# Fitting a minibinder to a DUF1844 protein

How can a small protein grip a surface that is both greasy and charged? This site on a DUF1844 domain-containing protein from an Omnitrophica bacterium mixes methionines, valines, leucine and phenylalanine with lysines, arginine and glutamates. A binder has to cover the nonpolar groups while leaving the charges either paired or in water.

Target sequence: MKVTFLNYIKSIVMQAMIFLGVSPSPVTSKMEVNLNQAKLLLNTLILLQEKTDGNLTPQESEVLRNAVDELQVKYDEVLRLEEEFGG

Starting binder, 91 residues: SAKEYVRKADEVVKRAQEESGVVSFRASNAHLDARVALLDLKRALGSGDQEAKAREALRKMEAFLDALELPPEERERVLGEFKRAIEAAVS

Predicted starting complex, target first:
Amino acid sequence: MKVTFLNYIKSIVMQAMIFLGVSPSPVTSKMEVNLNQAKLLLNTLILLQEKTDGNLTPQESEVLRNAVDELQVKYDEVLRLEEEFGG
Amino acid sequence: SAKEYVRKADEVVKRAQEESGVVSFRASNAHLDARVALLDLKRALGSGDQEAKAREALRKMEAFLDALELPPEERERVLGEFKRAIEAAVS
């Protein structure tokens, strides 16, 4: 896999989707929720946003911003789902 | 009970992705959309909104199964199981 900023962001988002329980774990093949780890990855993207300010192409900036915004929404949705369905 | 049938529909969504093994942004996003539609249905049970929420859940499930790119026989089997649970929930 080519090491690019966009591919790095995509890998973090995919890891977050696994912790959100909407993608199977590559270790267990099961869909299990770990909201603490999902939140950590969301906070990592926010940190990257801050640390890369002024250093990204317009495309890179847009992709990162969308990743943060969308993952925040998905995190909140999964939090509600866990409260209502219990897993 | 109606809520138990919604929970069963949710299990169909989870099992379909686990069994397919598909890992993609499209499938994960569609999975979440289907689960949210089921939550909306659960909250609407017994109200005038339940039929609309059931239709939305079916629409989201179809999009999810398309994202999994299942063989046609398997798609129809899984969709049928989901539909039966939804129909039971709102009947």
């Amino acid at each position: 896999m080519k090491v690019t900023f966009l591919n790095y962001i995509k890998s973090i988002v995919m890891q977050a989707m696994i912790f959100l329980g909407v993608s199977p774990s590559p270790v267990t093949s099961k869909m299990e929720v770990n909201l603490n780890q999902a939140k950590l990855l969301l906070n990592t993207l926010i940190l990257l946003q801050e640390k890369t300010d002024g250093n990204l192409t317009p495309q890179e900036s847009e992709v990162l911003r969308n990743a943060v915004d969308e993952l925040q929404v998905k995190y909140d949705e999964v939090l509600r789902l866990e409260e209502e369905f219990g897993g | 009970s109606a809520k138990e049938y919604v929970r069963k529909a949710d299990e169909v969504v989870k099992r379909a992705q686990e069994e397919s093994g598909v890992v993609s942004f499209r499938a994960s996003n569609a999975h979440l959309d289907a689960r949210v539609a089921l939550l909306d249905l659960k909250r609407a049970l017994g109200s005038g909104d339940q039929e609309a929420k059931a239709r939305e859940a079916l629409r989201k499930m179809e999009a999810f199964l398309d994202a999994l790119e299942l063989p046609p026989e398997e798609r129809e089997r899984v969709l049928g199981e989901f539909k039966r649970a939804i129909e039971a929930a709102v009947s």

All structures and binding effects here are computed estimates that await experimental testing. Each step makes one mutation in the template, meaning the best binder so far.

## 1. L39V

Binder L39, on helix 2, rests against target R80, L81 and E84. Is L39V likely to hurt the interaction?

Prediction: Yes, severely, so leucine stays. No reliable bound arrangement emerges. Valine is shorter and less suited to a helix, and probably fails to reach across this patch.

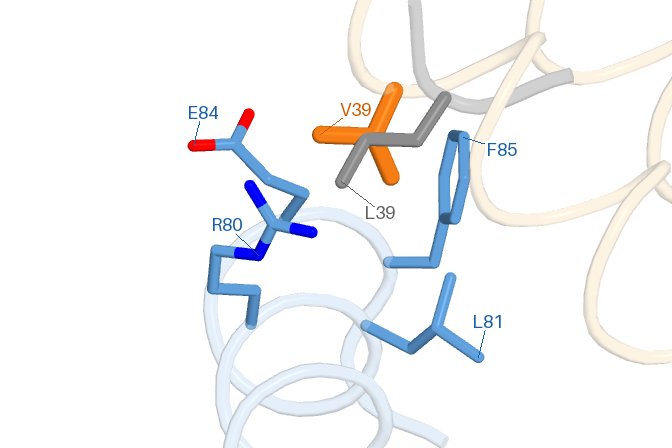
L39V beside target R80, L81, E84 and F85, with the old side chain gray, the new one orange and target residues blue. Each close-up shows one of several predicted models, with close polar atoms joined by dashes; the text goes by what most predictions agree on, which may be fewer bonds.

## 2. D10A

On helix 1, binder D10 lies against target F85. Is the D10A variant expected to keep, gain or lose binding?

Prediction: It likely loses binding and is dropped. Its placement becomes uncertain, perhaps because alanine covers less of the aromatic ring.

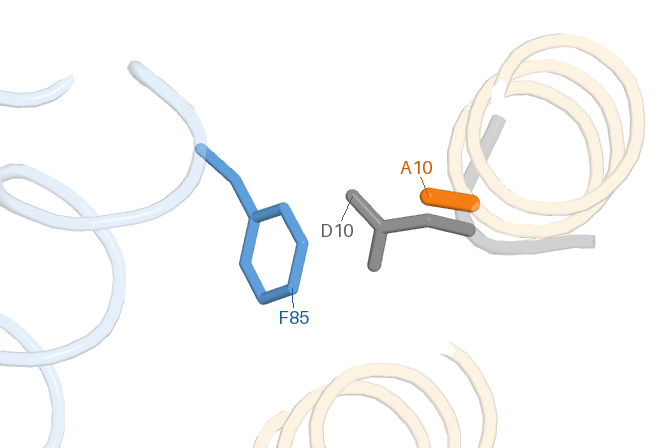
D10A beside target F85.

## 3. F25P

Binder F25, at the start of helix 2, touches target V13 and M14. What does F25P do to affinity?

Prediction: It leaves affinity about level, and the template stands. Proline has no steady contact, and binder H31 lets go of target V22 and M31. Gains elsewhere may compensate: binder R35 pairs with target E82, and binder L38 meets target F85.

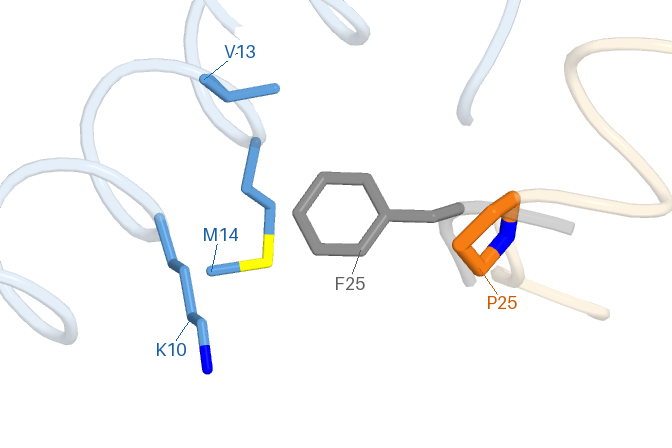
F25P beside target K10, V13 and M14.

## 4. L32F

Binder L32, on helix 2, sits against target V22 and K74. True or false: would L32F boost affinity?

Prediction: False; affinity goes down, and leucine is retained. The variant has no well-defined position on the target. A rigid ring may be too bulky here.

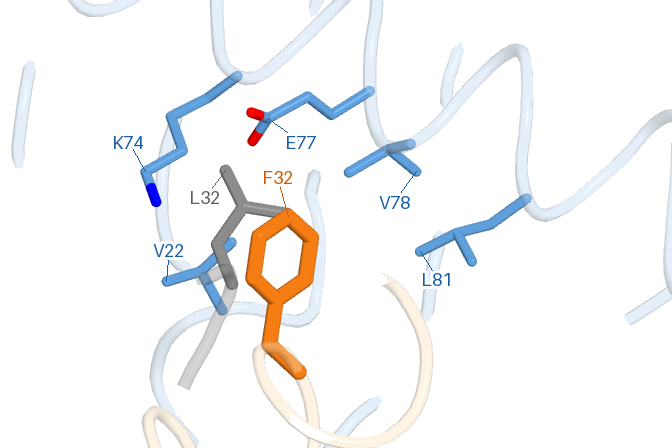
L32F among target V22, K74, E77, V78 and L81.

## 5. R35L

Midway along helix 2, binder R35 leans on target L81. How would you summarise the binding consequence of R35L?

Prediction: Greatly reduced binding, so the mutation is discarded. No convincing complex results. Although leucine seems a natural partner for another leucine, arginine's length or charge probably matters here.

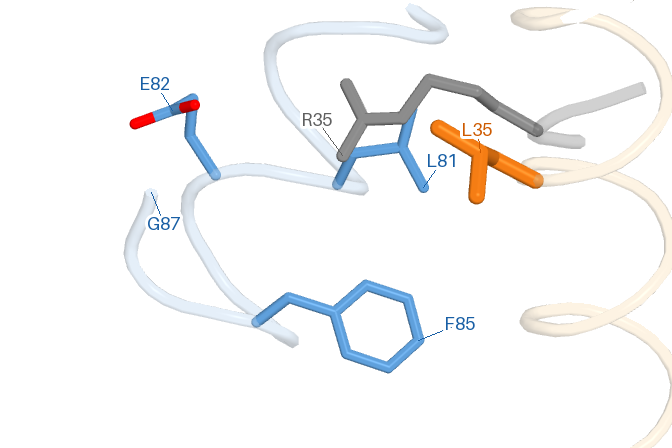
R35L near target L81, E82, F85 and G87.

## 6. A85L

Binder A85, on helix 4, has no lasting contact with the target. Would you expect A85L to destabilise the complex?

Prediction: No, the complex is likely stabilised, and A85L enters the template. Leucine makes no steady target contact either. Elsewhere, binder L38 gains contact with target F85, while binder K42 loses its salt bridge to target E84. An indirect effect on the binder's helices is possible, but the contacts do not establish the cause.

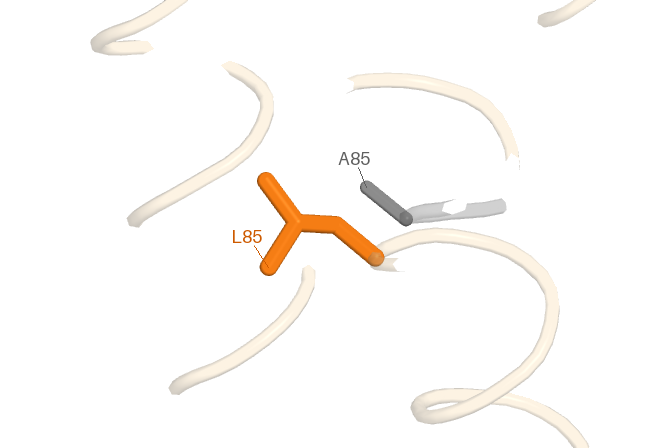
A85L, with no target residue close enough to be drawn.

## 7. Q17K

Binder Q17, on helix 1, hydrogen-bonds to the backbone of target V22 and touches target P24 and M31. Is Q17K likely to harm the interaction?

Prediction: Yes, badly, and the template is unchanged. The variant cannot be placed with confidence. Lysine may pay a high price for bringing a charge against these nonpolar loop residues.

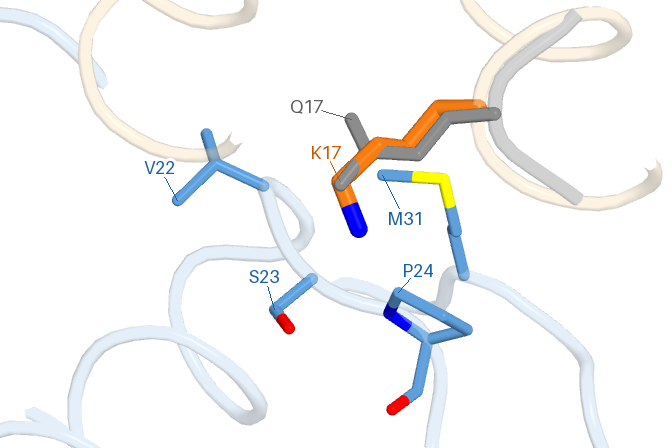
Q17K laid onto the earlier design's pose, beside target V22, S23, P24 and M31.

## 8. L39H

Binder L39 now contacts target R80, L81, E84 and F85. Should the L39H variant keep, gain or lose binding?

Prediction: It likely loses binding and is set aside. Histidine keeps these contacts except for target R80. Binder L38 leaves target F85, although binder N29 gains a hydrogen bond to target K74. Together with the valine result, this suggests that leucine's reach and nonpolar shape suit the patch.

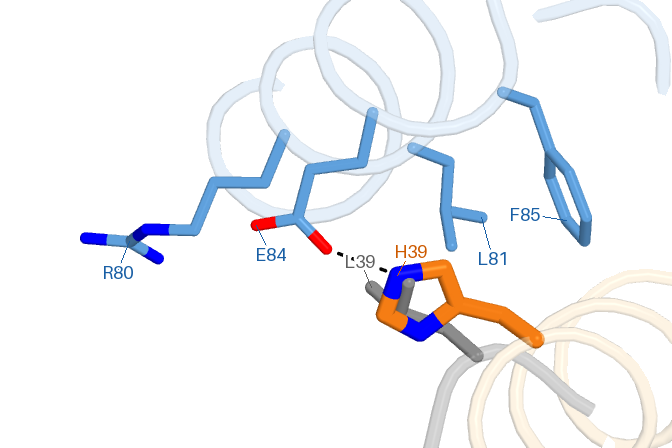
L39H beside target R80, L81, E84 and F85.

## 9. R43N

Binder R43, on helix 2, forms a salt bridge with target E84 but lies near the like charge of target R80. What does R43N do to affinity?

Prediction: It leaves affinity essentially alone, and arginine stays. Asparagine only grazes target E84, and binder N29 hydrogen-bonds to target K74. Losing an attraction and a repulsion together may roughly cancel out.

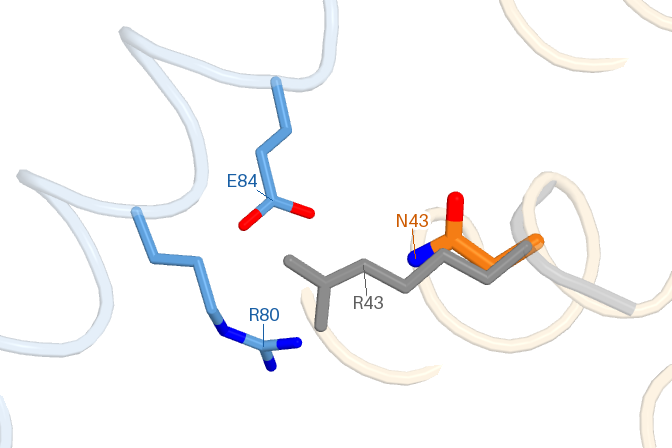
R43N near target R80 and E84.

## 10. R35Q

In the current template, binder R35 touches target L81 and also forms a salt bridge with target E82. Is it true or false that R35Q would raise affinity?

Prediction: False; affinity falls sharply, and the mutation is rejected. There is no dependable bound structure. Glutamine is polar but shorter and neutral, so polarity alone seems insufficient.

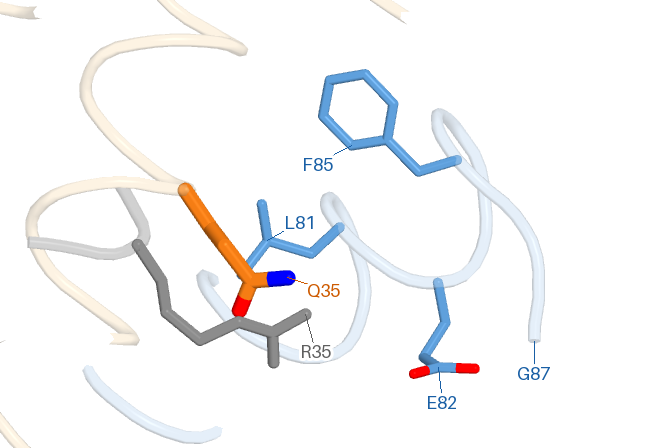
R35Q near target L81, E82, F85 and G87.

## 11. V36K

Binder V36, on helix 2, rests on target E77. What, in brief, does V36K mean for binding?

Prediction: Roughly unaltered binding, so valine remains. Lysine keeps the contact and adds a salt bridge to target E77. Binder K14 and N29 gain hydrogen bonds to the target's M31 backbone and K74, respectively. Lost packing may offset this, as binder Q17, F25 and S28 part from target P24, K10 and M17, in that order.

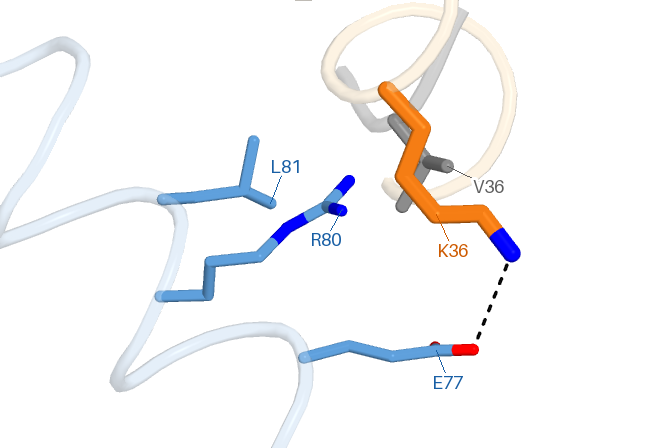
V36K beside target E77, R80 and L81.

## 12. R35V

Binder R35 reaches both target L81 and E82. Would you expect R35V to destabilise the complex?

Prediction: Yes, strongly, and arginine is kept. No trustworthy placement is found. Like leucine and glutamine, valine lacks both arginine's reach and its charge, and either loss could be responsible.

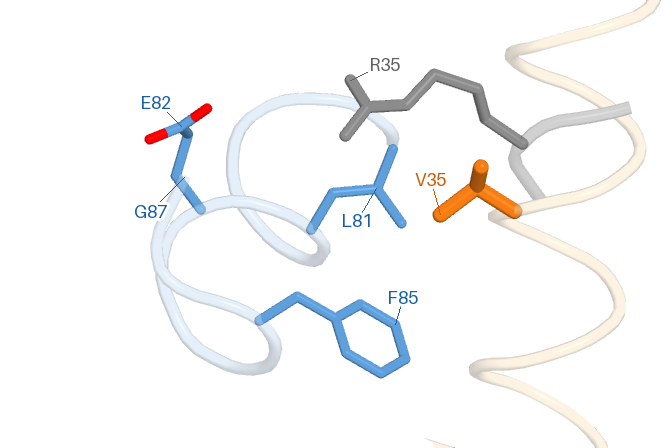
R35V near target L81, E82, F85 and G87.

## 13. Q17H

Binder Q17 still lies against target P24 and M31 and hydrogen-bonds to the target's V22 backbone. Is Q17H likely to hurt the interaction?

Prediction: No, it should help greatly, and Q17H joins A85L in the template. Histidine keeps the packing without the backbone bond, while binder N29 gains a hydrogen bond to target K74. A flat, mostly neutral ring may suit proline and methionine better than flexible glutamine or charged lysine does.

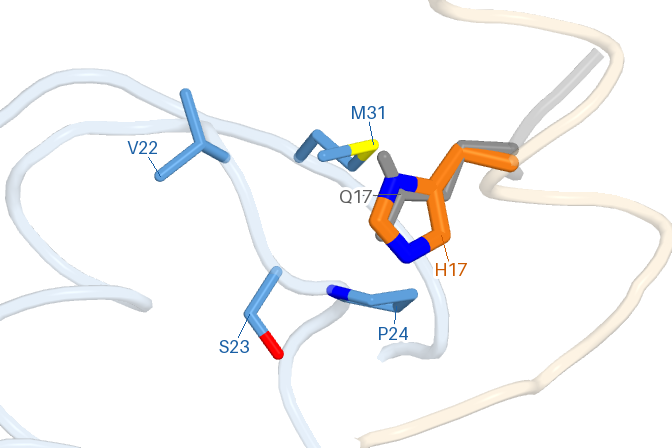
Q17H beside target V22, S23, P24 and M31.

## 14. S28D

Binder S28, on helix 2, nestles against target M17 and V22 and hydrogen-bonds to the latter's backbone. Is the S28D variant expected to keep, gain or lose binding?

Prediction: It likely loses a great deal, so serine stays. Aspartate keeps the packing and hydrogen-bonds to target S23, but gives up the backbone bond. Binder V23 loses target M14, and binder H31 loses target V22. A larger, charged group is probably hard to bury here.

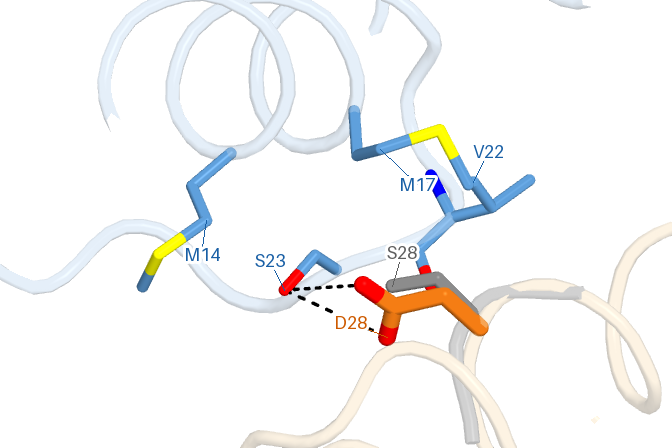
S28D among target M14, M17, V22 and S23.

## 15. V23I

Binder V23, in the loop before helix 2, touches target M14. How does V23I affect affinity?

Prediction: Affinity stays about the same, and the template does not change. Isoleucine reaches target P24 and P26 as well as M14, while binder N29 loses its bond to target K74. Wider contact brings no evident net benefit.

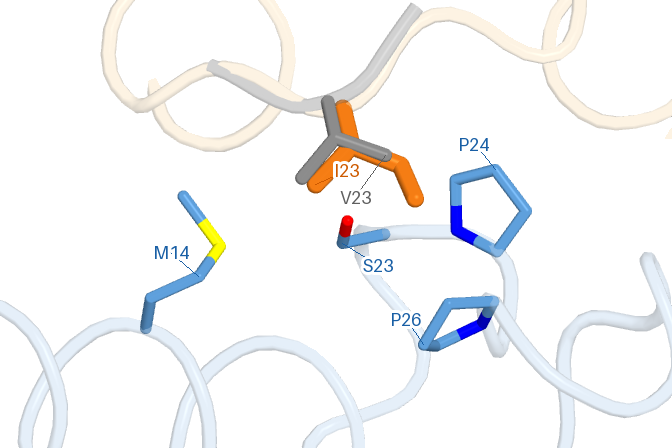
V23I beside target M14, S23, P24 and P26.

## 16. D40E

Binder D40, on helix 2, makes no consistent target contact. True or false: would D40E improve affinity?

Prediction: False; affinity stays level, and aspartate remains. Glutamate finds no steady partner either, so it presumably just holds the same charge a little farther out.

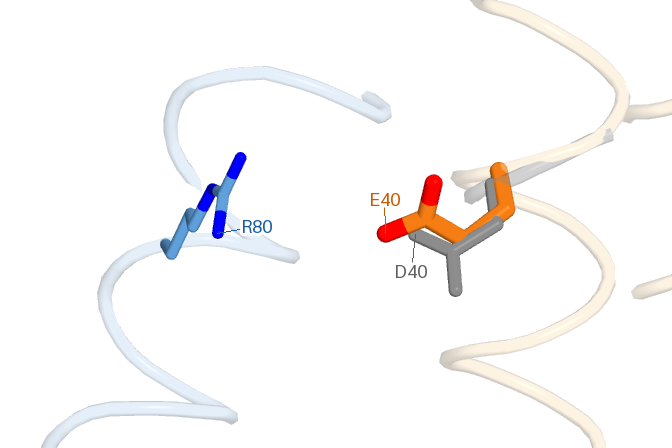
D40E near target R80.

## 17. S24T

Binder S24, in the loop before helix 2, only brushes target M14. How would you sum up the effect of S24T?

Prediction: Enhanced binding, and S24T is adopted. Threonine has only glancing contact with target M14 and S23, too little to explain the gain. Its branched side chain might steady the loop.

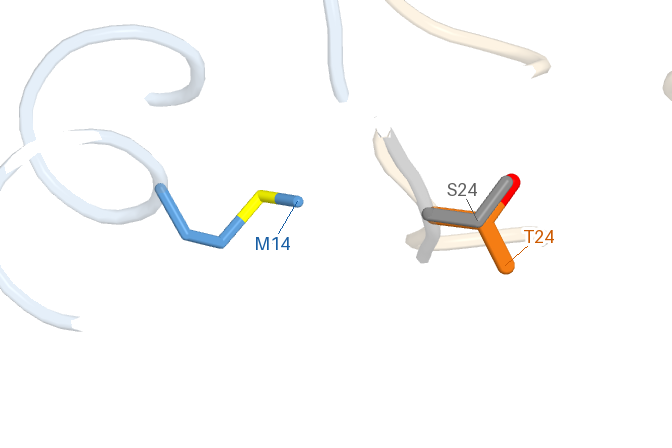
S24T near target M14.

## Which design comes out best?

The best design carries A85L, Q17H and S24T. It is predicted to bind far better than the starting binder, with a confidently modelled interface.

Final sequence: SAKEYVRKADEVVKRAHEESGVVTFRASNAHLDARVALLDLKRALGSGDQEAKAREALRKMEAFLDALELPPEERERVLGEFKRLIEAAVS

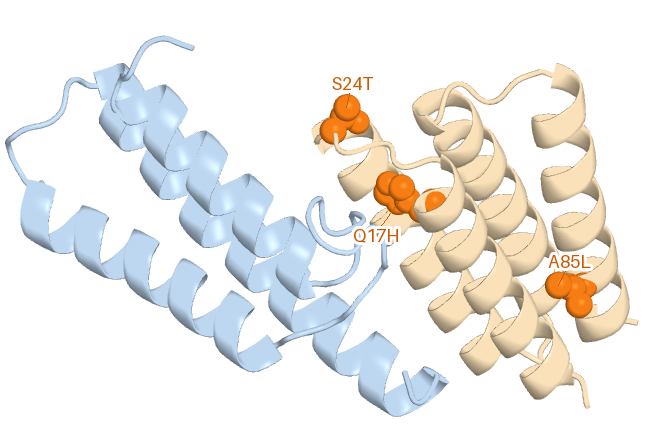
The final complex, with the target pale blue, the binder pale orange and the side chains changed by Q17H, S24T and A85L as orange spheres.

## What does this target want from a binder?

Against the target's loops, the predictions favor histidine at binder position 17, covering target P24 and M31, and a small, neutral serine at 28, bonded to the target's V22 backbone. Lysine at 17 and aspartate at 28 are strongly disfavored, which suggests keeping charge out of these two spots.

Along the target helix running through K74 to F85, they favor binder L32, R35 and L39, with binder D10 among the residues around target F85. The changes to avoid are phenylalanine at 32, shorter neutral residues at 35, valine or histidine at 39, and alanine at 10.

Binder positions 23, 25, 36, 40 and 43 each tolerate the one substitution tried, and an added salt bridge or wider contact need not improve modelled binding. The predictions also favor threonine at 24 and leucine at 85, so binder positions with little or no target contact deserve attention too.